# Designing a minibinder against PCu(A)C

The target was PCu(A)C, a copper chaperone from Oceanospirillaceae.

Target sequence: MKKLIIAATLSVCALPAWAEVSVSEAYVRAVPANQINSAAFMTLTNKGESDLALISATSSAAKTVELHTHQHDNGVMRMRRIDEIQLPAGEAVTLQPGGLHVMLIGLTQPLNPDQNVDLTLKFSDNSEEVLNVPVKSVVGMMPNKTPHAQHHNTNQ

Starting 65-residue minibinder: SVEEEVERLKRIYRREARRFERALKRAGVSPELVKKLVLPLIMIRELHLMQVAGTSEIEFEYKFQ

Folding the sequences together gives this model.
């Protein structure tokens, strides 16, 4: 017994890993069959005492999922990728058309209103939320007399 | 060219959005609800413009009246 080795065999107490972010009113936008991009919308409520961020998302329905903003500056609308969506402690943040959203790029399946899409959200504390979100349509609100989808799909 | 096609589609989509906005206003829809109904249409068209352009970023000029 020539070396004093103190092996601290503390049982690691695994802290419960809860999602402190609540997700509500989530949906994915139905798009025409010739479109390969769509978006997801939801309300994210940070129920915790620390600021968090939504830092990434994945879905089997898309090759790439990005976080985006829709900026409106003097009649110029700009959609652009952002690195994260801030979720201040105790506050709700709404992702909606004309604002923040989750972009689904390179759809791997059709998005019809009778379907659900998986969506996994990752937060800055390494927690995740796994969602099964309904696909919703707003097609009934658009003029349907214009055959524009046929005319601007040039074979290239 | 792709750039010419994108600009052509933007003109078409601006006319589409303007026509829809004007129809809603003639029907007496409030300004707040007009925006709520027209913005989802514009967003769907922006998603298509991004597809045609092959980008994850797009600019679209449209001013509500």

The site lay mainly on the target's strands. The binder's second helix rested against target Phe41, His70, Met79 and Met103, while its strand paired with the backbone of target Met77 and Met79, beside Arg78 and Arg80.

All structures and outcomes here came from computation, with no assay behind them. Each step was compared with the parent sequence, the best design up to that point. Mutated residues always belong to the binder, and their contact partners to the target.

## Step 1: E5R/F20Y/L47R

Glu5 and Phe20 only grazed the target, while Leu47 packed against Asn37, Ser38 and Met103. In the predictions, E5R/F20Y/L47R appeared to compromise binding severely. No reliable pose emerged. Burying a charge at position 47 was a plausible cause, though it was not tested alone.

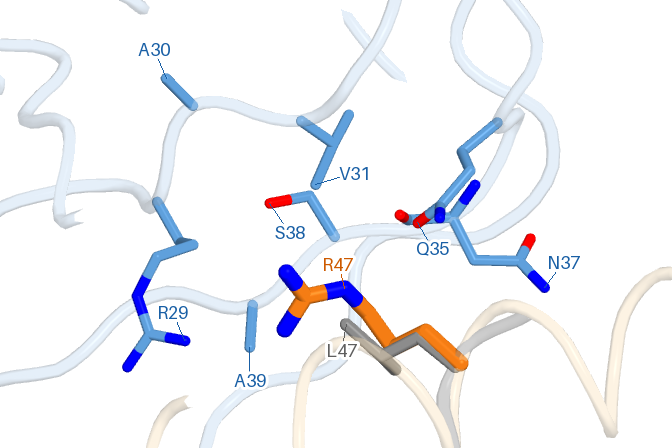
L47R near target Asn37 and Ser38, with the old side chain gray, the new one orange and target residues blue. Each close-up shows one of several predicted models, with close polar atoms joined by dashes; a bond that most other predictions lack is treated as absent in the text.

## Step 2: R45F/S56F/F64P

Arg45 had no lasting contact, Ser56 brushed Glu66, His68 and their neighbors, and Phe64 lay against Met77. With these mutations, predicted affinity fell sharply relative to the parent sequence. The binder could not be placed confidently, perhaps because of added bulk at 56 or lost aromatic packing at 64.

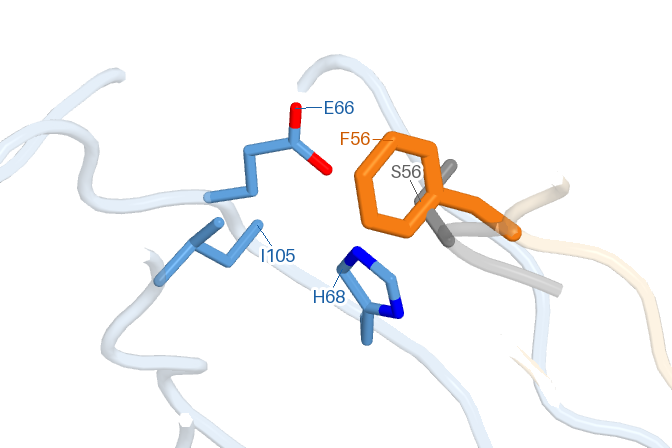
S56F beside target Glu66, His68 and Ile105.

## Step 3: L37V/I44R

Leu37 made no consistent contact, and Ile44 rested on Arg29. As a variant of the parent sequence, L37V/I44R was a weaker predicted binder. The pose shifted, Val37 grazed Met142, and binder Leu47 left target Asn37. Arg44 sat close to Arg29, suggesting repulsion between like charges.

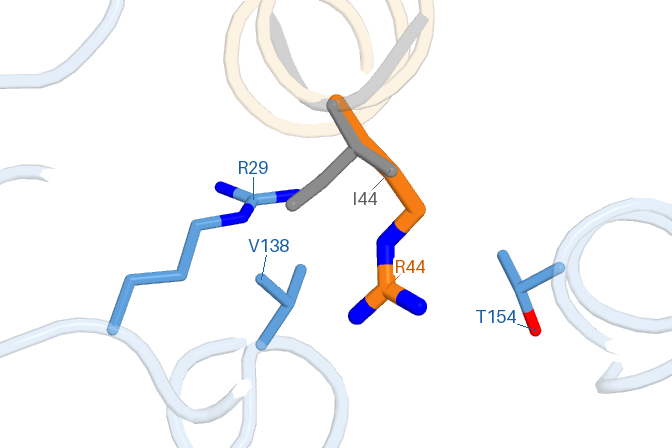
I44R with target Arg29, Val138 and Thr154.

## Step 4: M43V/I58F

Met43 packed among Phe41, Met79, Pro97 and His101, and Ile58 formed a backbone hydrogen bond with Met79. M43V/I58F appeared to compromise modelled binding. In a shifted pose, Phe58 kept that bond, but Val43 no longer reached Phe41 or His101. Valine was probably too small for this pocket.

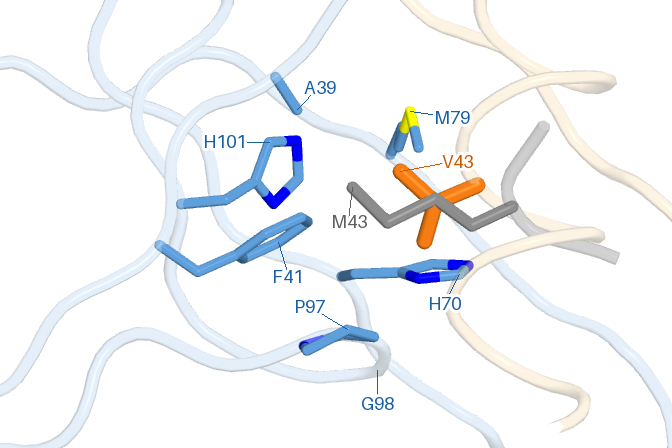
M43V among target Phe41, Met79, Pro97 and His101.

## Step 5: A23R/R45N

Neither Ala23 nor Arg45 touched the target consistently. For this variant, predicted affinity increased greatly, and it became the parent sequence. Arg23 made no steady contact and Asn45 only brushed Gln35, so their own contacts did not explain the gain. The pose shifted, however: binder Leu39, Met43 and Ile44 gained target Pro97, His70 and Ser38, respectively, and left His72, Met79 and Arg29.

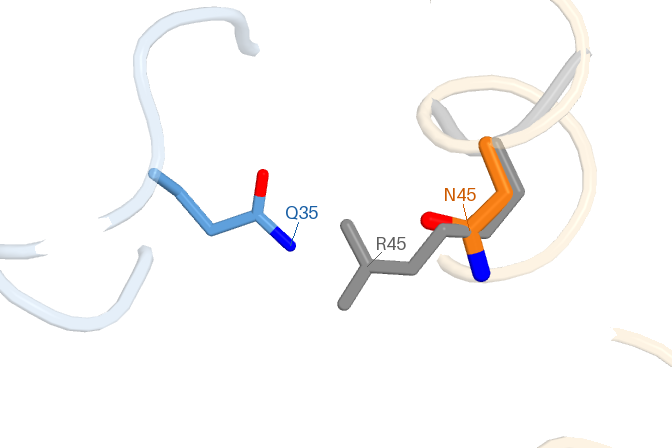
R45N beside target Gln35.

## Step 6: E46P/E59S

Glu46 hydrogen-bonded to His70 and lay against Met79, while Glu59 formed a salt bridge with Arg78. E46P/E59S was predicted to be a much weaker binder. No dependable pose was found. Proline probably disrupted the helix, and serine could not supply Glu59's charge.

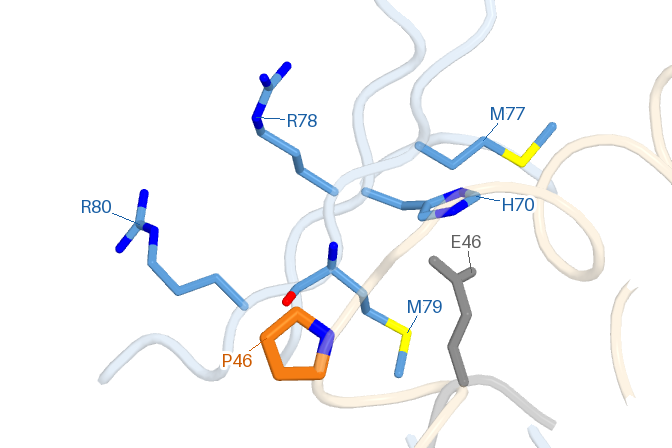
E46P near target His70, Arg78 and Met79.

## Step 7: M43F/E46K/F60I

Met43 contacted Phe41, His70, Pro97 and His101, Glu46 bonded to His70, and Phe60 paired with Met77's backbone. In the model, these mutations appeared to damage binding badly. The binder docked differently: Phe43 lost His70 and Pro97, Lys46 bonded to His68 and His101, and Ile60 paired with Met79. Bulk at 43 or positive charge at 46 may have displaced it.

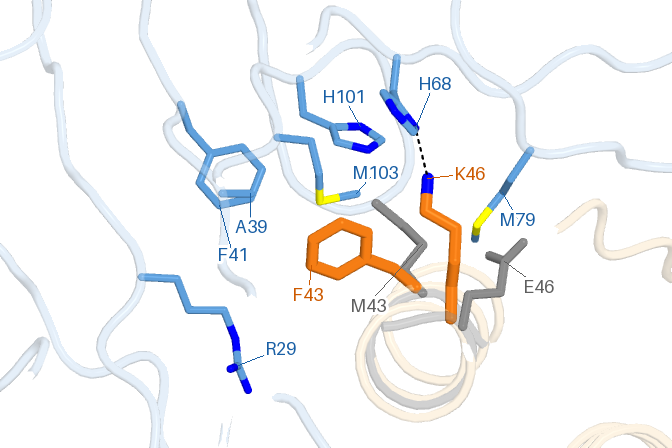
M43F/E46K among target Phe41, His68, Met79 and His101.

## Step 8: P40E/S56T

Pro40 packed against Arg29, Phe41 and Pro97, and Ser56 shared a backbone hydrogen bond with Arg81. The variant's predicted affinity roughly matched that of the parent sequence, which was retained. Glu40 added a hydrogen bond to Tyr27 and a salt bridge with Arg29, and Thr56 kept the backbone bond. The new contacts brought no clear net benefit.

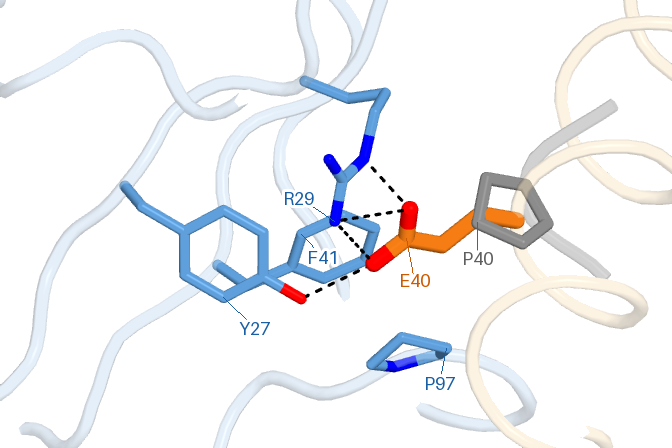
P40E with target Tyr27, Arg29, Phe41 and Pro97.

## Step 9: I44V/E57K/F60L

Ile44 lay against Asn37 and Ser38, Glu57 rested on Arg80, and Phe60 paired with Met77. This variant was a far weaker binder by prediction. Its placement was uncertain. Lysine beside Arg80 may have been repelled, and both hydrophobic side chains had shrunk.

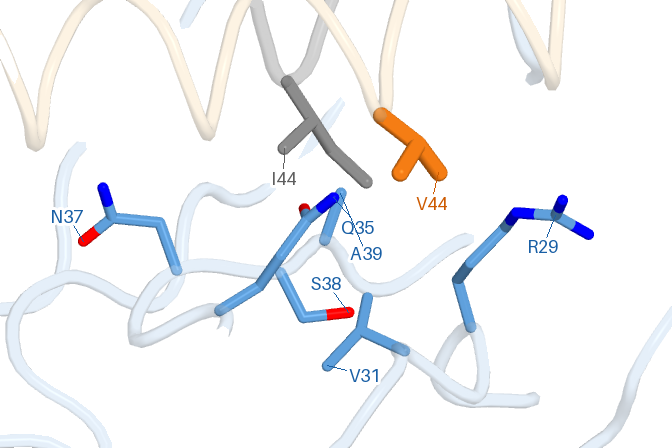
I44V near target Arg29, Asn37 and Ser38.

## Step 10: E46R/Q51R/F64H

Glu46 hydrogen-bonded to His70 and Gln51 to Asn37, while Phe64 covered Met77. E46R/Q51R/F64H appeared to weaken computed binding drastically. No convincing pose resulted. As in step 7, positive charge at 46 may have suited the arginine-rich target strand poorly.

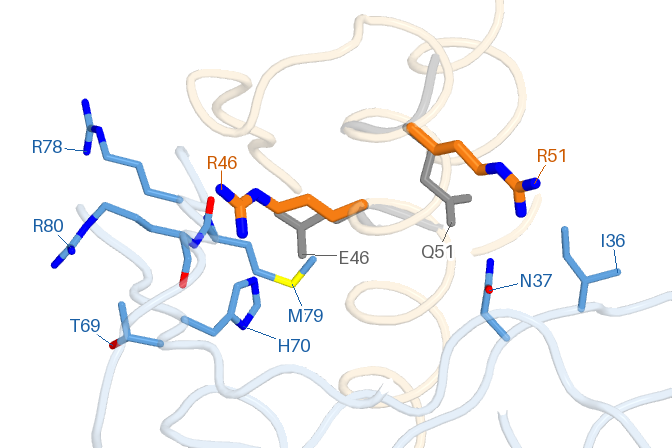
E46R/Q51R near target Asn37, His70 and Arg78.

## Step 11: I42M/E57L/Y62L

Ile42 and Tyr62 packed on Met77, and Glu57 on Arg80. Tyr62 also hydrogen-bonded to His72 and Gly75. With these mutations, expected affinity dropped steeply. Packing largely survived, but Leu62 lacked the His72 bond, and binder Gln51 lost its bond to target Asn37. Those losses, or removing the acid beside Arg80, may have been responsible.

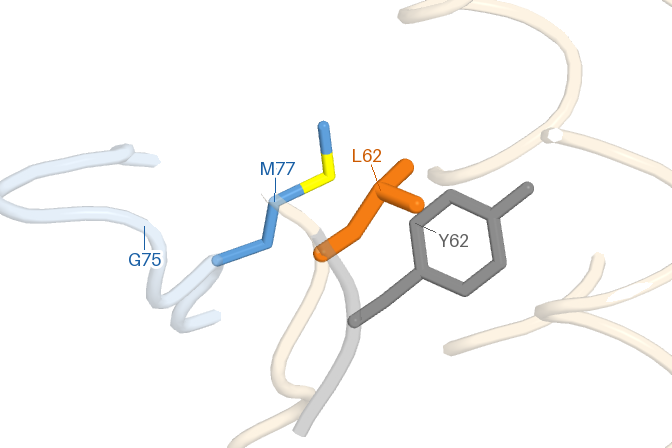
Y62L beside target Gly75 and Met77.

## Step 12: N45Q/E57Q/F64I

Asn45 grazed Gln35, Glu57 contacted Arg80, and Phe64 contacted Met77. The variant was predicted to bind far more weakly than the parent sequence. Gln45 had no steady partner, while Gln57 and Ile64 kept theirs, so the contacts explained little. Losing the charge at 57 or the ring at 64 may have mattered.

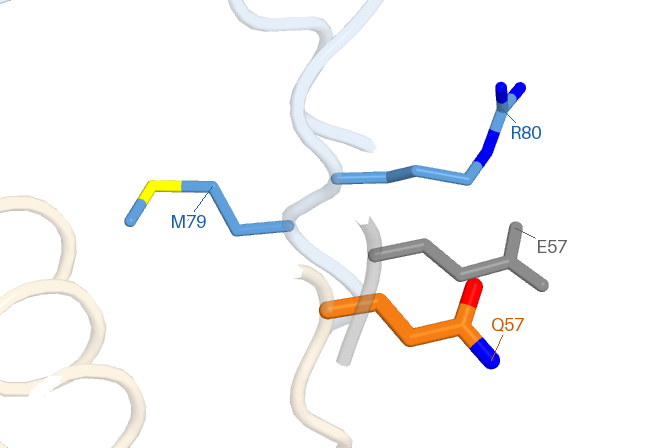
E57Q with target Met79 and Arg80.

## Step 13: R23E/S56V

Arg23 had no regular partner, and Ser56 bonded to Arg81's backbone. R23E/S56V appeared to compromise predicted binding heavily. Glu23 also lacked a partner, Val56 lost the backbone bond, and a pose shift reversed most of step 5's packing changes. Either the charge reversal or a hydrophobic residue in this loop could have caused it.

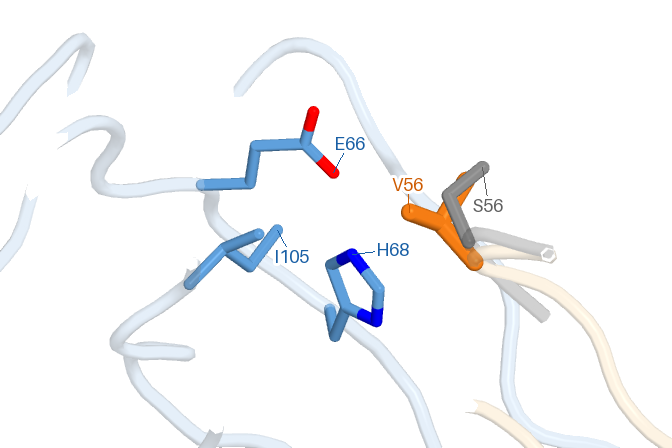
S56V near target Glu66, His68 and Ile105.

## Step 14: P40E/S56D

Pro40 rested on Arg29, Phe41 and Pro97, and Ser56 paired with Arg81. For this variant, computed affinity increased, making it the new parent sequence. Glu40 again engaged Tyr27 and Arg29, while Asp56 kept the backbone bond and added a salt bridge with Arg81. Step 8 differed only in having threonine at 56, so aspartate made the difference, probably through its charge.

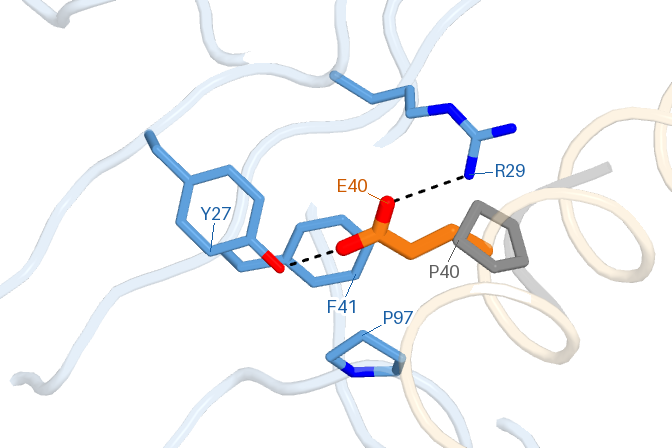
P40E among target Tyr27, Arg29, Phe41 and Pro97.

## Step 15: L37F/M43I/E46M

Leu37 now contacted Arg29, Val138 and Met141, Met43 filled the pocket by Phe41, and Glu46 bonded to His70. L37F/M43I/E46M was a stronger predicted binder and was carried forward. Phe37 kept the same partners, and Ile43, unlike valine, still reached Phe41 and His101. Met46 gave up the hydrogen bond but packed against His70, Met77, Arg78 and Met79. Better hydrophobic packing was a likely reason, though no single mutation could be credited.

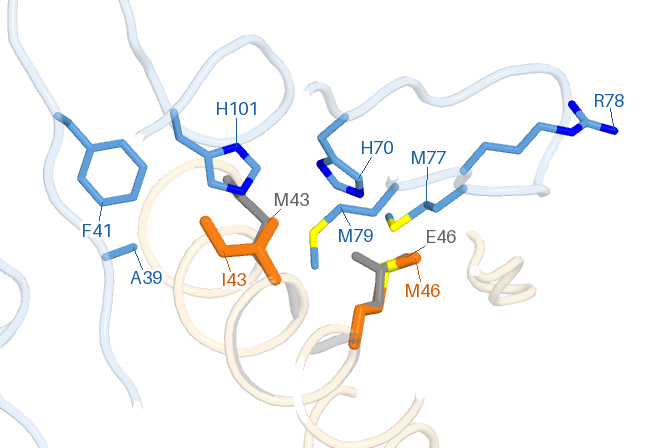
M43I/E46M among target Phe41, His70, Met77 and Met79.

## Step 16: L33M/L41M/M50Q

Leu33 brushed Met141, Leu41 brushed Arg29, and Met50 packed on His68. In the predictions, these mutations appeared neutral, leaving the parent sequence unchanged. Both new methionines stayed peripheral and Gln50 only grazed His68, suggesting that these contacts contributed little.

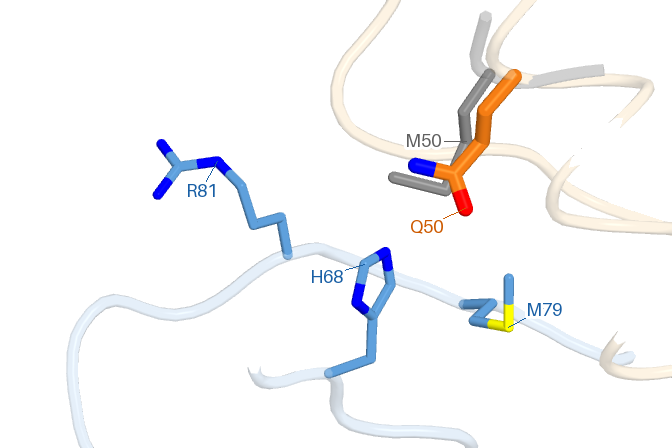
M50Q near target His68, Met79 and Arg81.

## Step 17: F20Y/D56E

Phe20 lay against Val138, and Asp56 was salt-bridged to Arg81. The variant's modelled affinity about matched that of the parent sequence, which was kept. Tyr20 only skimmed Val138, while Glu56 preserved both the salt bridge and the backbone bond. Charge seemed to matter more than length at 56.

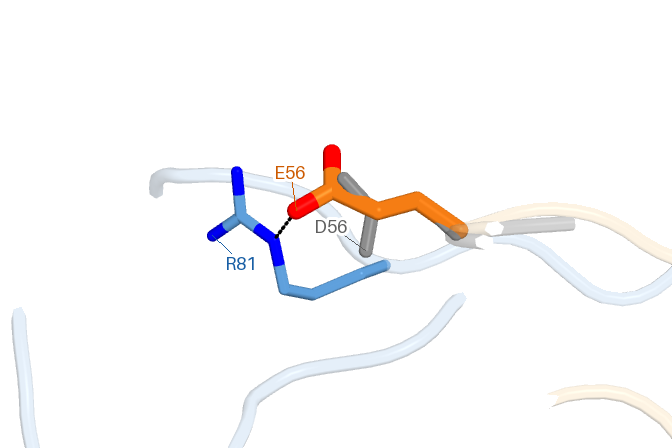
D56E beside target Arg81.

## Step 18: M50W/D56A

Met50 contacted His68, and Asp56 held Arg81 through its backbone and side chain. M50W/D56A was predicted to be a much weaker binder. Trp50 packed on His68 and Arg81, but Ala56 lost both bonds to Arg81, and binder Ile43 and Met46 lost target Met79 and His70, respectively. The missing acid, tryptophan's bulk or both were probably responsible.

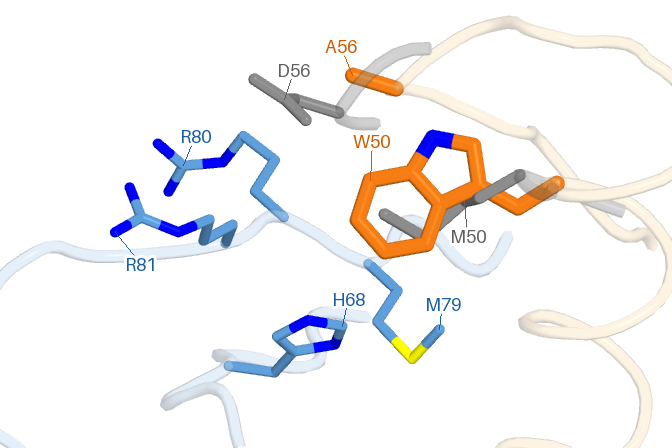
M50W/D56A with target His68, Met79 and Arg81.

## The final design

The best design came from step 15 and carried A23R/L37F/P40E/M43I/R45N/E46M/S56D. Its interface was modelled confidently, and it was predicted to bind far better than the start.

Final sequence: SVEEEVERLKRIYRREARRFERRLKRAGVSPELVKKFVLELIIINMLHLMQVAGTDEIEFEYKFQ

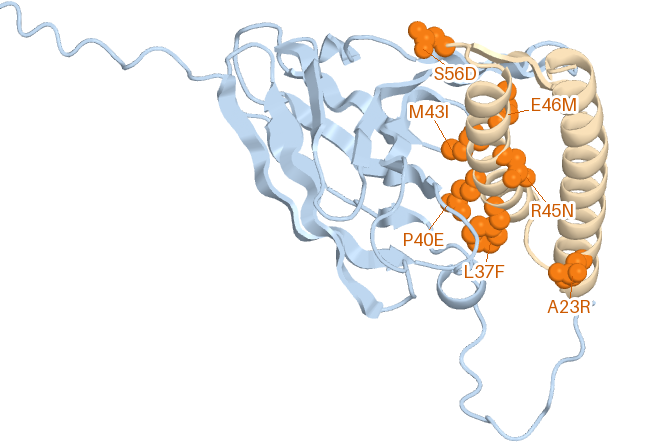
The final complex, with the target pale blue, the binder pale orange and side chains that differ from the start as orange spheres.

## What the target wanted

The predictions favored a hydrophobic helix face. Binder Ile43 filled the pocket at target Phe41 and His101, Met46 covered His70 and Met79, and Leu47 met Met103. Binder Phe37 rested on target Val138 and Met141, while Leu39, Ile42, Phe60, Tyr62 and Phe64 gathered around target Met77.

They also favored backbone pairing through binder positions 56, 58, 60 and 62, with acids facing the target's arginines. The clearest case was aspartate or glutamate at 56, opposite Arg81. Glutamates at 40, 57 and 59 faced Arg29, Arg80 and Arg78. Binder Arg23 and Asn45 were favored together, for reasons their contacts left unclear.

The predictions disfavored variants with positive charge at 44, 46, 47 or 57, proline at 46, valine or phenylalanine at 43, nonpolar residues at 56, or replacements for Glu57, Phe60 or Phe64. Because these mutations came in combinations, each individual warning remains an inference.